Pairing with an exposed β-strand poses two chemical problems at once: a binder must satisfy backbone hydrogen-bonding groups, and it must fit its side chains among those of the sheet. The site here, a set of strands and adjoining loops, belongs to a DUF4189 domain-containing protein from Hyphomicrobiales, and the binder is a nanobody. All structures and binding outcomes described here are computed, not measured.

Target sequence: MGKAMARFGLKRFLFVLGFMVALGSASAQAQGQFGALSLSPEGAWGYSASFATIDIAQDRAVEECRKYGKGCQIVRVFQNVCVAVARNEDSKNVIVNWVSGYNAAERTRRALANCRNDGGTDCRILKEFCTGDAR

Starting nanobody: QVQLQESGGGLVQAGGSLRLSCAASGSIGGIIFDGWYRQAPGKQRELVAAIFSRVTTVYANSVKGRFTISRDNAANTVYLQMNSLKPEDTAVYYCNVWTLLNPSALIAYWGQGTQVTVSS

Predicted complex (target, then binder):
Amino acid sequence: MGKAMARFGLKRFLFVLGFMVALGSASAQAQGQFGALSLSPEGAWGYSASFATIDIAQDRAVEECRKYGKGCQIVRVFQNVCVAVARNEDSKNVIVNWVSGYNAAERTRRALANCRNDGGTDCRILKEFCTGDAR
Amino acid sequence: QVQLQESGGGLVQAGGSLRLSCAASGSIGGIIFDGWYRQAPGKQRELVAAIFSRVTTVYANSVKGRFTISRDNAANTVYLQMNSLKPEDTAVYYCNVWTLLNPSALIAYWGQGTQVTVSS
């Protein structure tokens, strides 16, 4: 029964490298407590985590978003927190919510509820990430 | 509930001009982005012009010098002045407005689109 070890290690490294980003990507560098979220009106997005300064975190988030869309802009900076981002997947209007703090289950629940309460339909978790040493 | 309505599209000869308007039906606060996109049949929607943070304008290279985006806050309306139109500008044009509802939430509103057809 080696399933737990392989699943744990592979899952962590694969998701950090951001291969599952359809409209955005992730950058992970050691050190620093700052991360950022960038979004475009076209649905592209990018994020950054664990950078030493806000300016670097923002530049990297925008750079990642710009790989997939135009009009990328910073919507939030995070410091040493975990974040859940929810977005509606089916509507004329794009609704994005993010929740930081709490435990993972609560972050996810709150992000989805906020997306629905703001009028989103078919709200889904877009990304979950942690900045700095937060877990 | 805010709704965006585009108007001003239509058929125009190459070299002509059109002015698109995008009026909001309700109050929009916290605007951080105004944009015009276009989509031709079989192509992806592309950004044409935008105003970031109510100050900085950006244009697609293909329209730079010919198109001008502006906003009238009192009228809750964003405009796209299109001059020197080319057949390649034929598309459905959509307006898009982004607002921050609060520090943790963003809404992007889209209009329904207005057709622009440029004949040679």

Numbering is sequential along each chain and follows no antibody scheme. Edits are always in the binder, and each candidate is compared with the template, the best design so far. At the start, CDR3 runs along target V94, V96 and W98, pairing backbone to backbone, while other binder residues gather around target P41 and Q73.

The first candidate carries P103S in CDR3, where the proline's backbone hydrogen-bonds to target W98. The edit is expected to enhance affinity, and it enters the template. Serine keeps that bond, and binder L100 now meets target W98, although binder L101 and S104 lose some packing. Removing the proline ring may let the loop settle more comfortably.

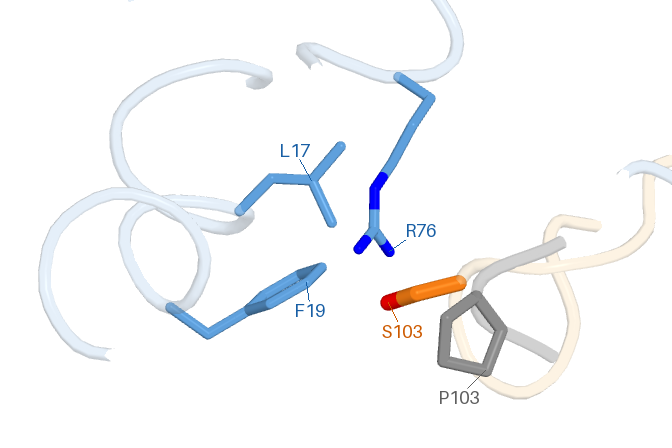
P103S with target L17, F19 and R76, the old binder laid onto the new pose; in close-ups the old side chain is gray, the new one orange and the target blue. The close-ups each come from a single predicted structure, whose polar contacts are dashed; only those that persist from model to model count as bonds in the text.

Next come S53W, W98R and L106K together. Binder S53, in CDR2, has no steady contact. In CDR3, W98 rests on target L39, S40, P41 and Q73, and L106 lies against target L39, V75 and W98 while pairing with V96. This combination is expected to reduce affinity sharply. No reliable pose emerges. Placing charges on largely nonpolar patches is a plausible cause, but the edits cannot be separated.

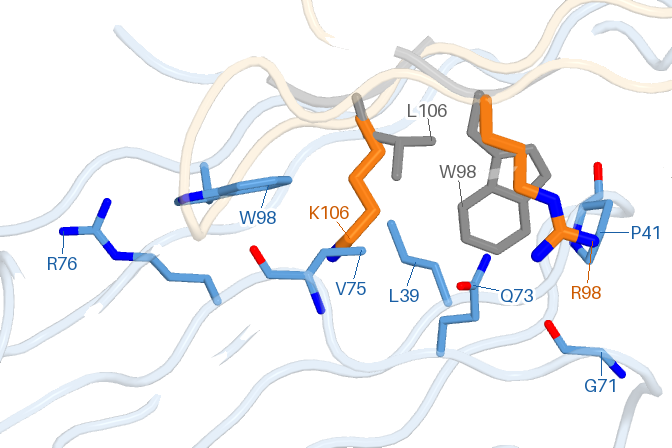
W98R and L106K laid onto the earlier pose, with target L39, P41, Q73, V75 and W98.

Another candidate combines F33H, S53N and L106H, changing a CDR1 ring that touches target Q73, the free CDR2 serine and the same leucine. A large reduction in affinity is expected, and the binder again cannot be placed with confidence. The histidines may be too polar to replace the hydrophobic side chains.

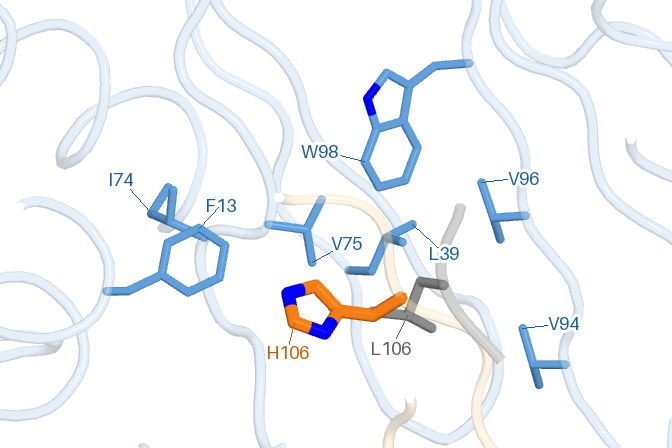
L106H laid onto the earlier pose, with target L39, V75, V96 and W98.

I107K replaces a CDR3 isoleucine that leans on target I95. It is expected to reduce affinity, and the pose becomes uncertain. Lysine probably makes a poorer partner for a hydrophobic strand residue.

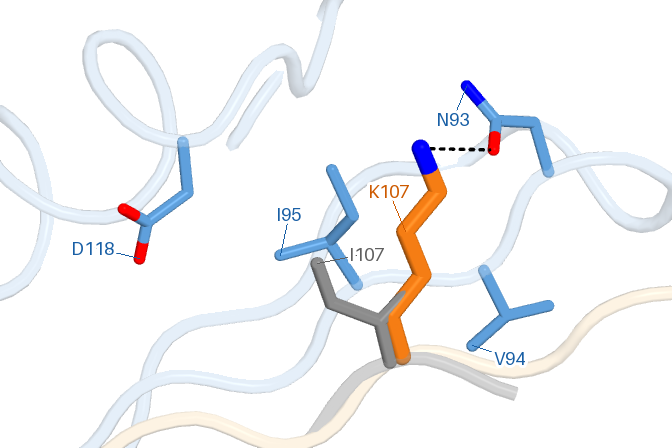
I107K with target N93, V94, I95 and D118.

L106T alters, on its own, the leucine lying over target L39, V75 and W98. This candidate is expected to enhance affinity and becomes the template. Threonine keeps the backbone pairing with target V96 and the contact with W98, while framework Y37 gains a hydrogen bond to the backbone of target K70. Small, β-branched side chains favor strand geometry, which may matter more here than leucine's reach.

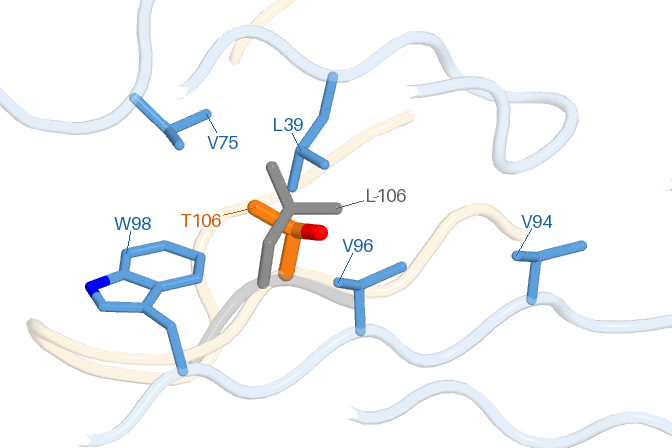
L106T with target L39, V75, V96 and W98.

N102T changes a CDR3 residue that only grazes target D118. Affinity is expected to stay about the same, so the template stands. Threonine is just as peripheral.

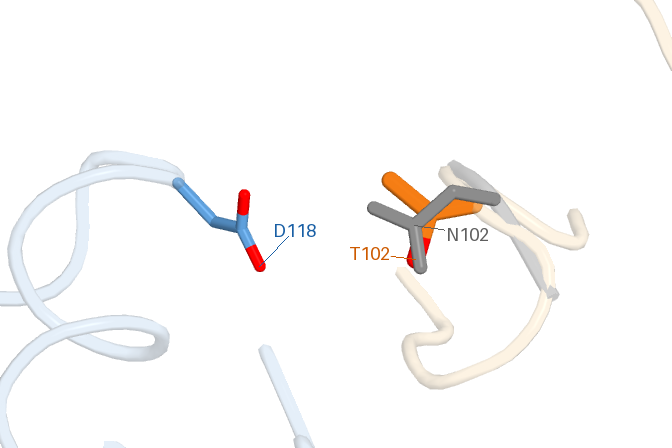
N102T beside target D118.

W98F edits the binder tryptophan that covers target L39, S40, P41 and Q73. The change is expected to enhance affinity and is carried forward. Phenylalanine keeps those partners, CDR1 residues I32 and F33 pack against target Q73, and binder L100 returns to target W98. The smaller ring seems to fill the site while letting its neighbors approach.

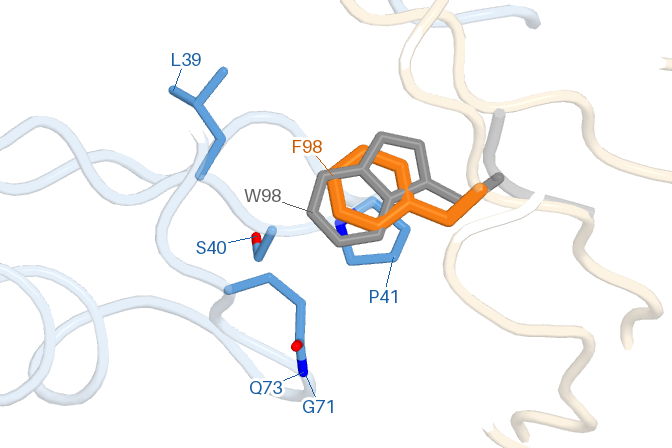
W98F with target L39, S40, P41 and Q73.

F98L, A105Y and Y109W then arrive together in CDR3. They replace the new phenylalanine, an alanine that skims target V96, N97, W98 and D118, and a tyrosine resting on target N93. The set is expected to reduce affinity greatly, and it yields no dependable pose. Either the lost ring or the added bulk could be responsible.

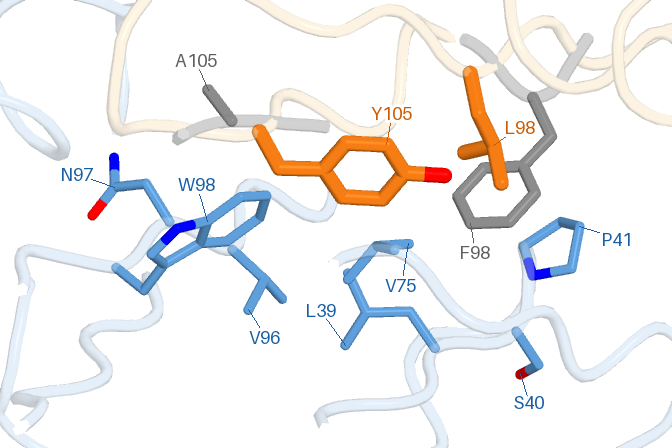
A105Y and F98L with target L39, P41, N97 and W98.

T106Y, I107M and A108H rewrite the paired stretch. In the template, T106 contacts target L39, V75 and W98, I107 contacts I95, and A108 touches P41 while pairing with V94. Here too the expected reduction in affinity is large. The model finds no convincing placement, perhaps because rings at 106 and 108 crowd the same face of the strand.

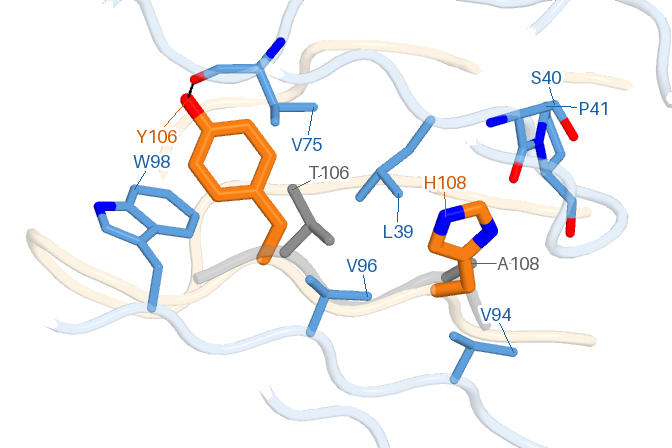
T106Y and A108H with target L39, P41, V75, V94 and V96.

I107K is tried again on the present template, where isoleucine still sits against target I95. It is expected to reduce affinity markedly. Lysine does reach I95, but binder F98 loses target Q73, L100 loses target W98, and framework W110 loses its hydrogen bond to target P41. Both lysine candidates suggest a preference for a branched, nonpolar side chain here.

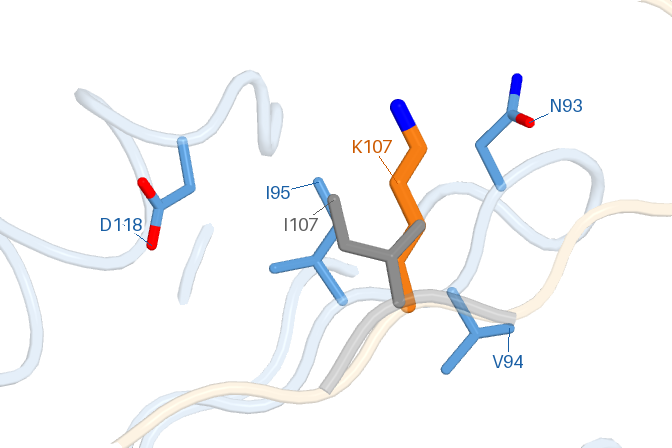
I107K on the later template, with target N93, V94, I95 and D118.

I32L, F52N and T106W change CDR1 and CDR2 residues that touch target Q73, along with the threonine beside target L39 and V75. A steep reduction in affinity is expected. L32 and N52 still meet Q73. W106 keeps its backbone pairing but loses the threonine's packing, and binder Y37 lets go of target K70. Tryptophan may be too large, though it is not tested alone.

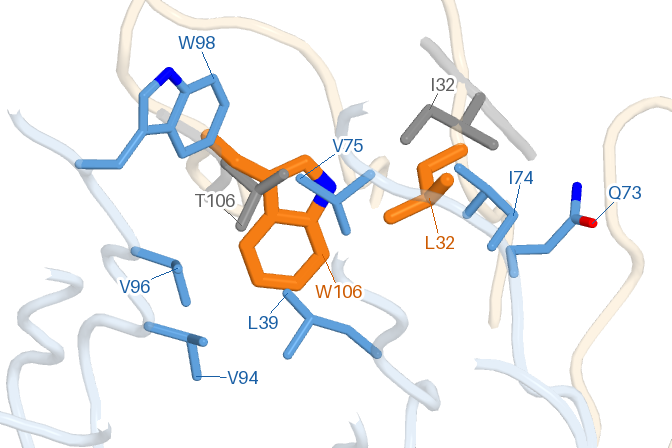
T106W and I32L with target L39, Q73, V75 and W98.

The following candidate combines F52I, V58D and A105S. Binder F52 lies on target Q73, V58 in CDR2 has no steady partner, and A105 lightly brushes the strand and target D118. Together they are expected to enhance affinity, and all three join the template. S105 packs against target N97 and hydrogen-bonds to D118, and the backbone of binder S104 bonds to N97. I52 nearly leaves Q73, and D58 makes no lasting contact. The new polar bonds may help, but no single edit can take the credit.

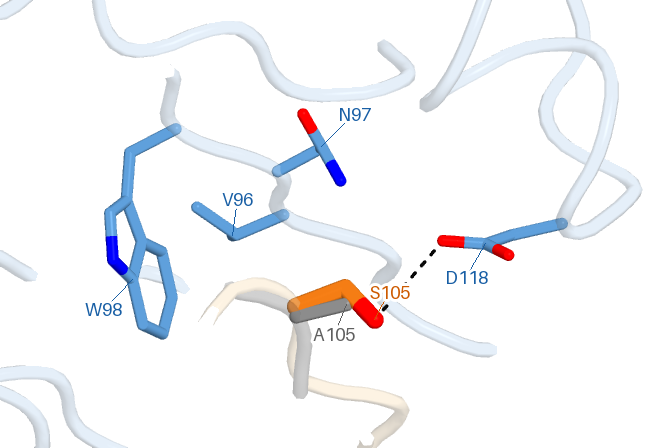
A105S with target V96, N97, W98 and D118.

N96M, S105A and A108V remove that serine and enlarge the CDR3 residues N96 and A108, both in contact with target P41. This candidate is expected to reduce affinity. M96 and V108 still touch P41, but the bond to target D118 is gone, binder F33 leaves target Q73, and Y37 trades target K70 for E42. Extra bulk near P41 may displace the binder.

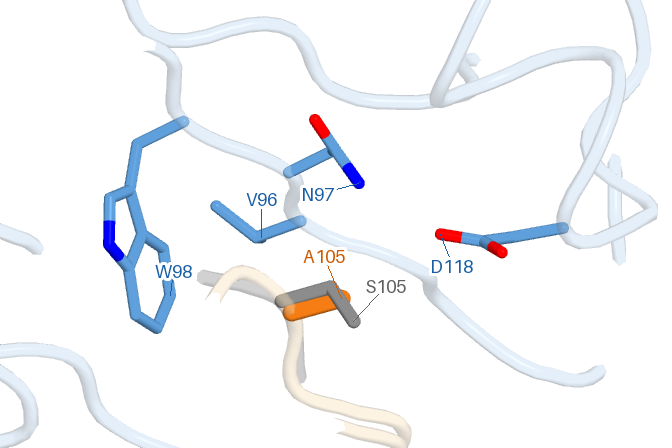
S105A with target V96, N97, W98 and D118.

A108Y puts a ring in place of the alanine next to target P41 and V94. The edit is expected to reduce affinity severely. Yet tyrosine hydrogen-bonds to the backbone of target S40 and packs against S40, P41, V94 and V96. Meanwhile binder Y37 loses target K70, F98 loses S40, and S105 loses its packing on N97. The ring probably gains its contacts by disturbing the wider fit.

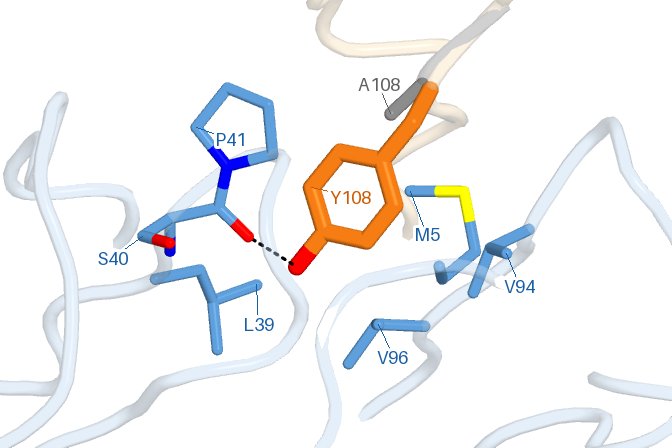
A108Y with target S40, P41, V94 and V96.

S105G strips away the side chain that engages target N97 and D118. Affinity is expected to be essentially unchanged, and serine stays. Glycine makes only glancing contact, and binder S104 loses its bond to target N97. These polar bonds therefore look dispensable, leaving the earlier three-edit gain unexplained.

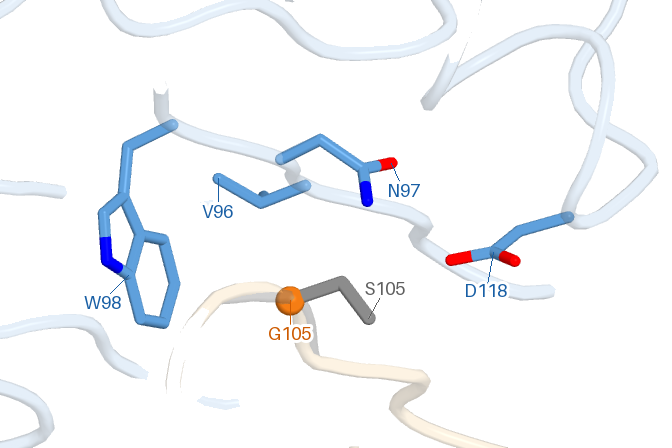
S105G with target V96, N97, W98 and D118.

A108S adds a hydroxyl to the alanine beside target P41 and V94. No appreciable change in affinity is expected, and the template keeps alanine. Serine retains the pairing with V94 and hydrogen-bonds to the backbone of P41. It appears small enough to fit, but the new bond may only repay the water it displaces.

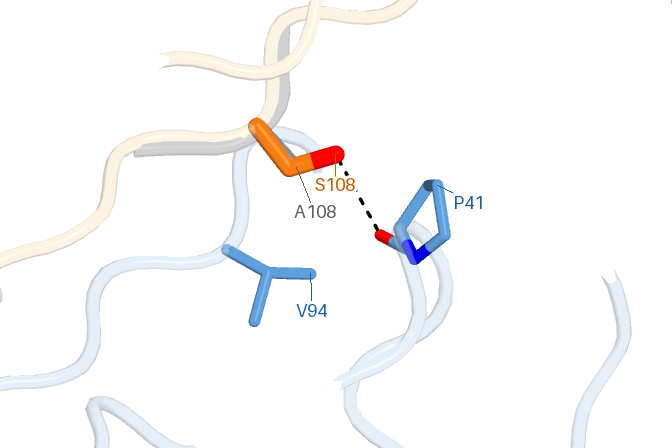
A108S with target P41 and V94.

The best design carries F52I, V58D, W98F, P103S, A105S and L106T. Its modelled interface is confident, and it is expected to enhance affinity greatly over the starting nanobody.

Final sequence: QVQLQESGGGLVQAGGSLRLSCAASGSIGGIIFDGWYRQAPGKQRELVAAIISRVTTDYANSVKGRFTISRDNAANTVYLQMNSLKPEDTAVYYCNVFTLLNSSSTIAYWGQGTQVTVSS

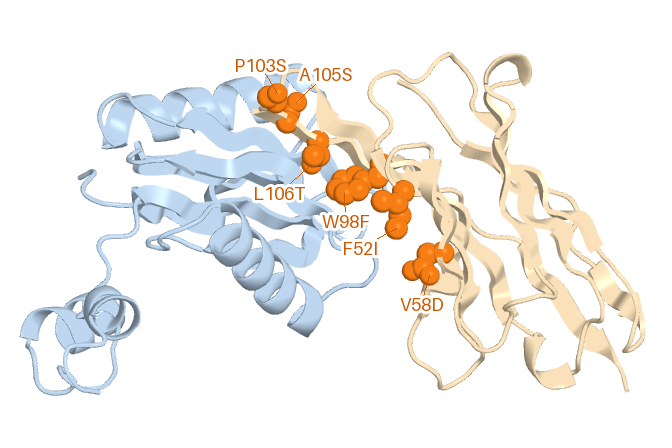
The final complex, with the target pale blue, the binder pale orange and side chains that differ from the start as orange spheres.

For this target, the predictions favor a CDR3 strand in which binder 104, 106 and 108 pair with the backbone of target W98, V96 and V94. Along it, they favor serine over proline at 103, a small residue at 105, threonine at 106, isoleucine at 107 against target I95, and alanine or serine at 108. Phenylalanine at binder 98 suits the patch around target L39 and P41. Binder I32 and F33 support it at target Q73, and framework Y37 and W110 hold the neighboring loops.

The predictions disfavor lysine at 107 and tyrosine at 108. They also argue against charged or aromatic residues at 106, although that evidence comes only from combined edits. Overall, they favor compact side chains that preserve the strand pairing over larger ones that merely add contacts.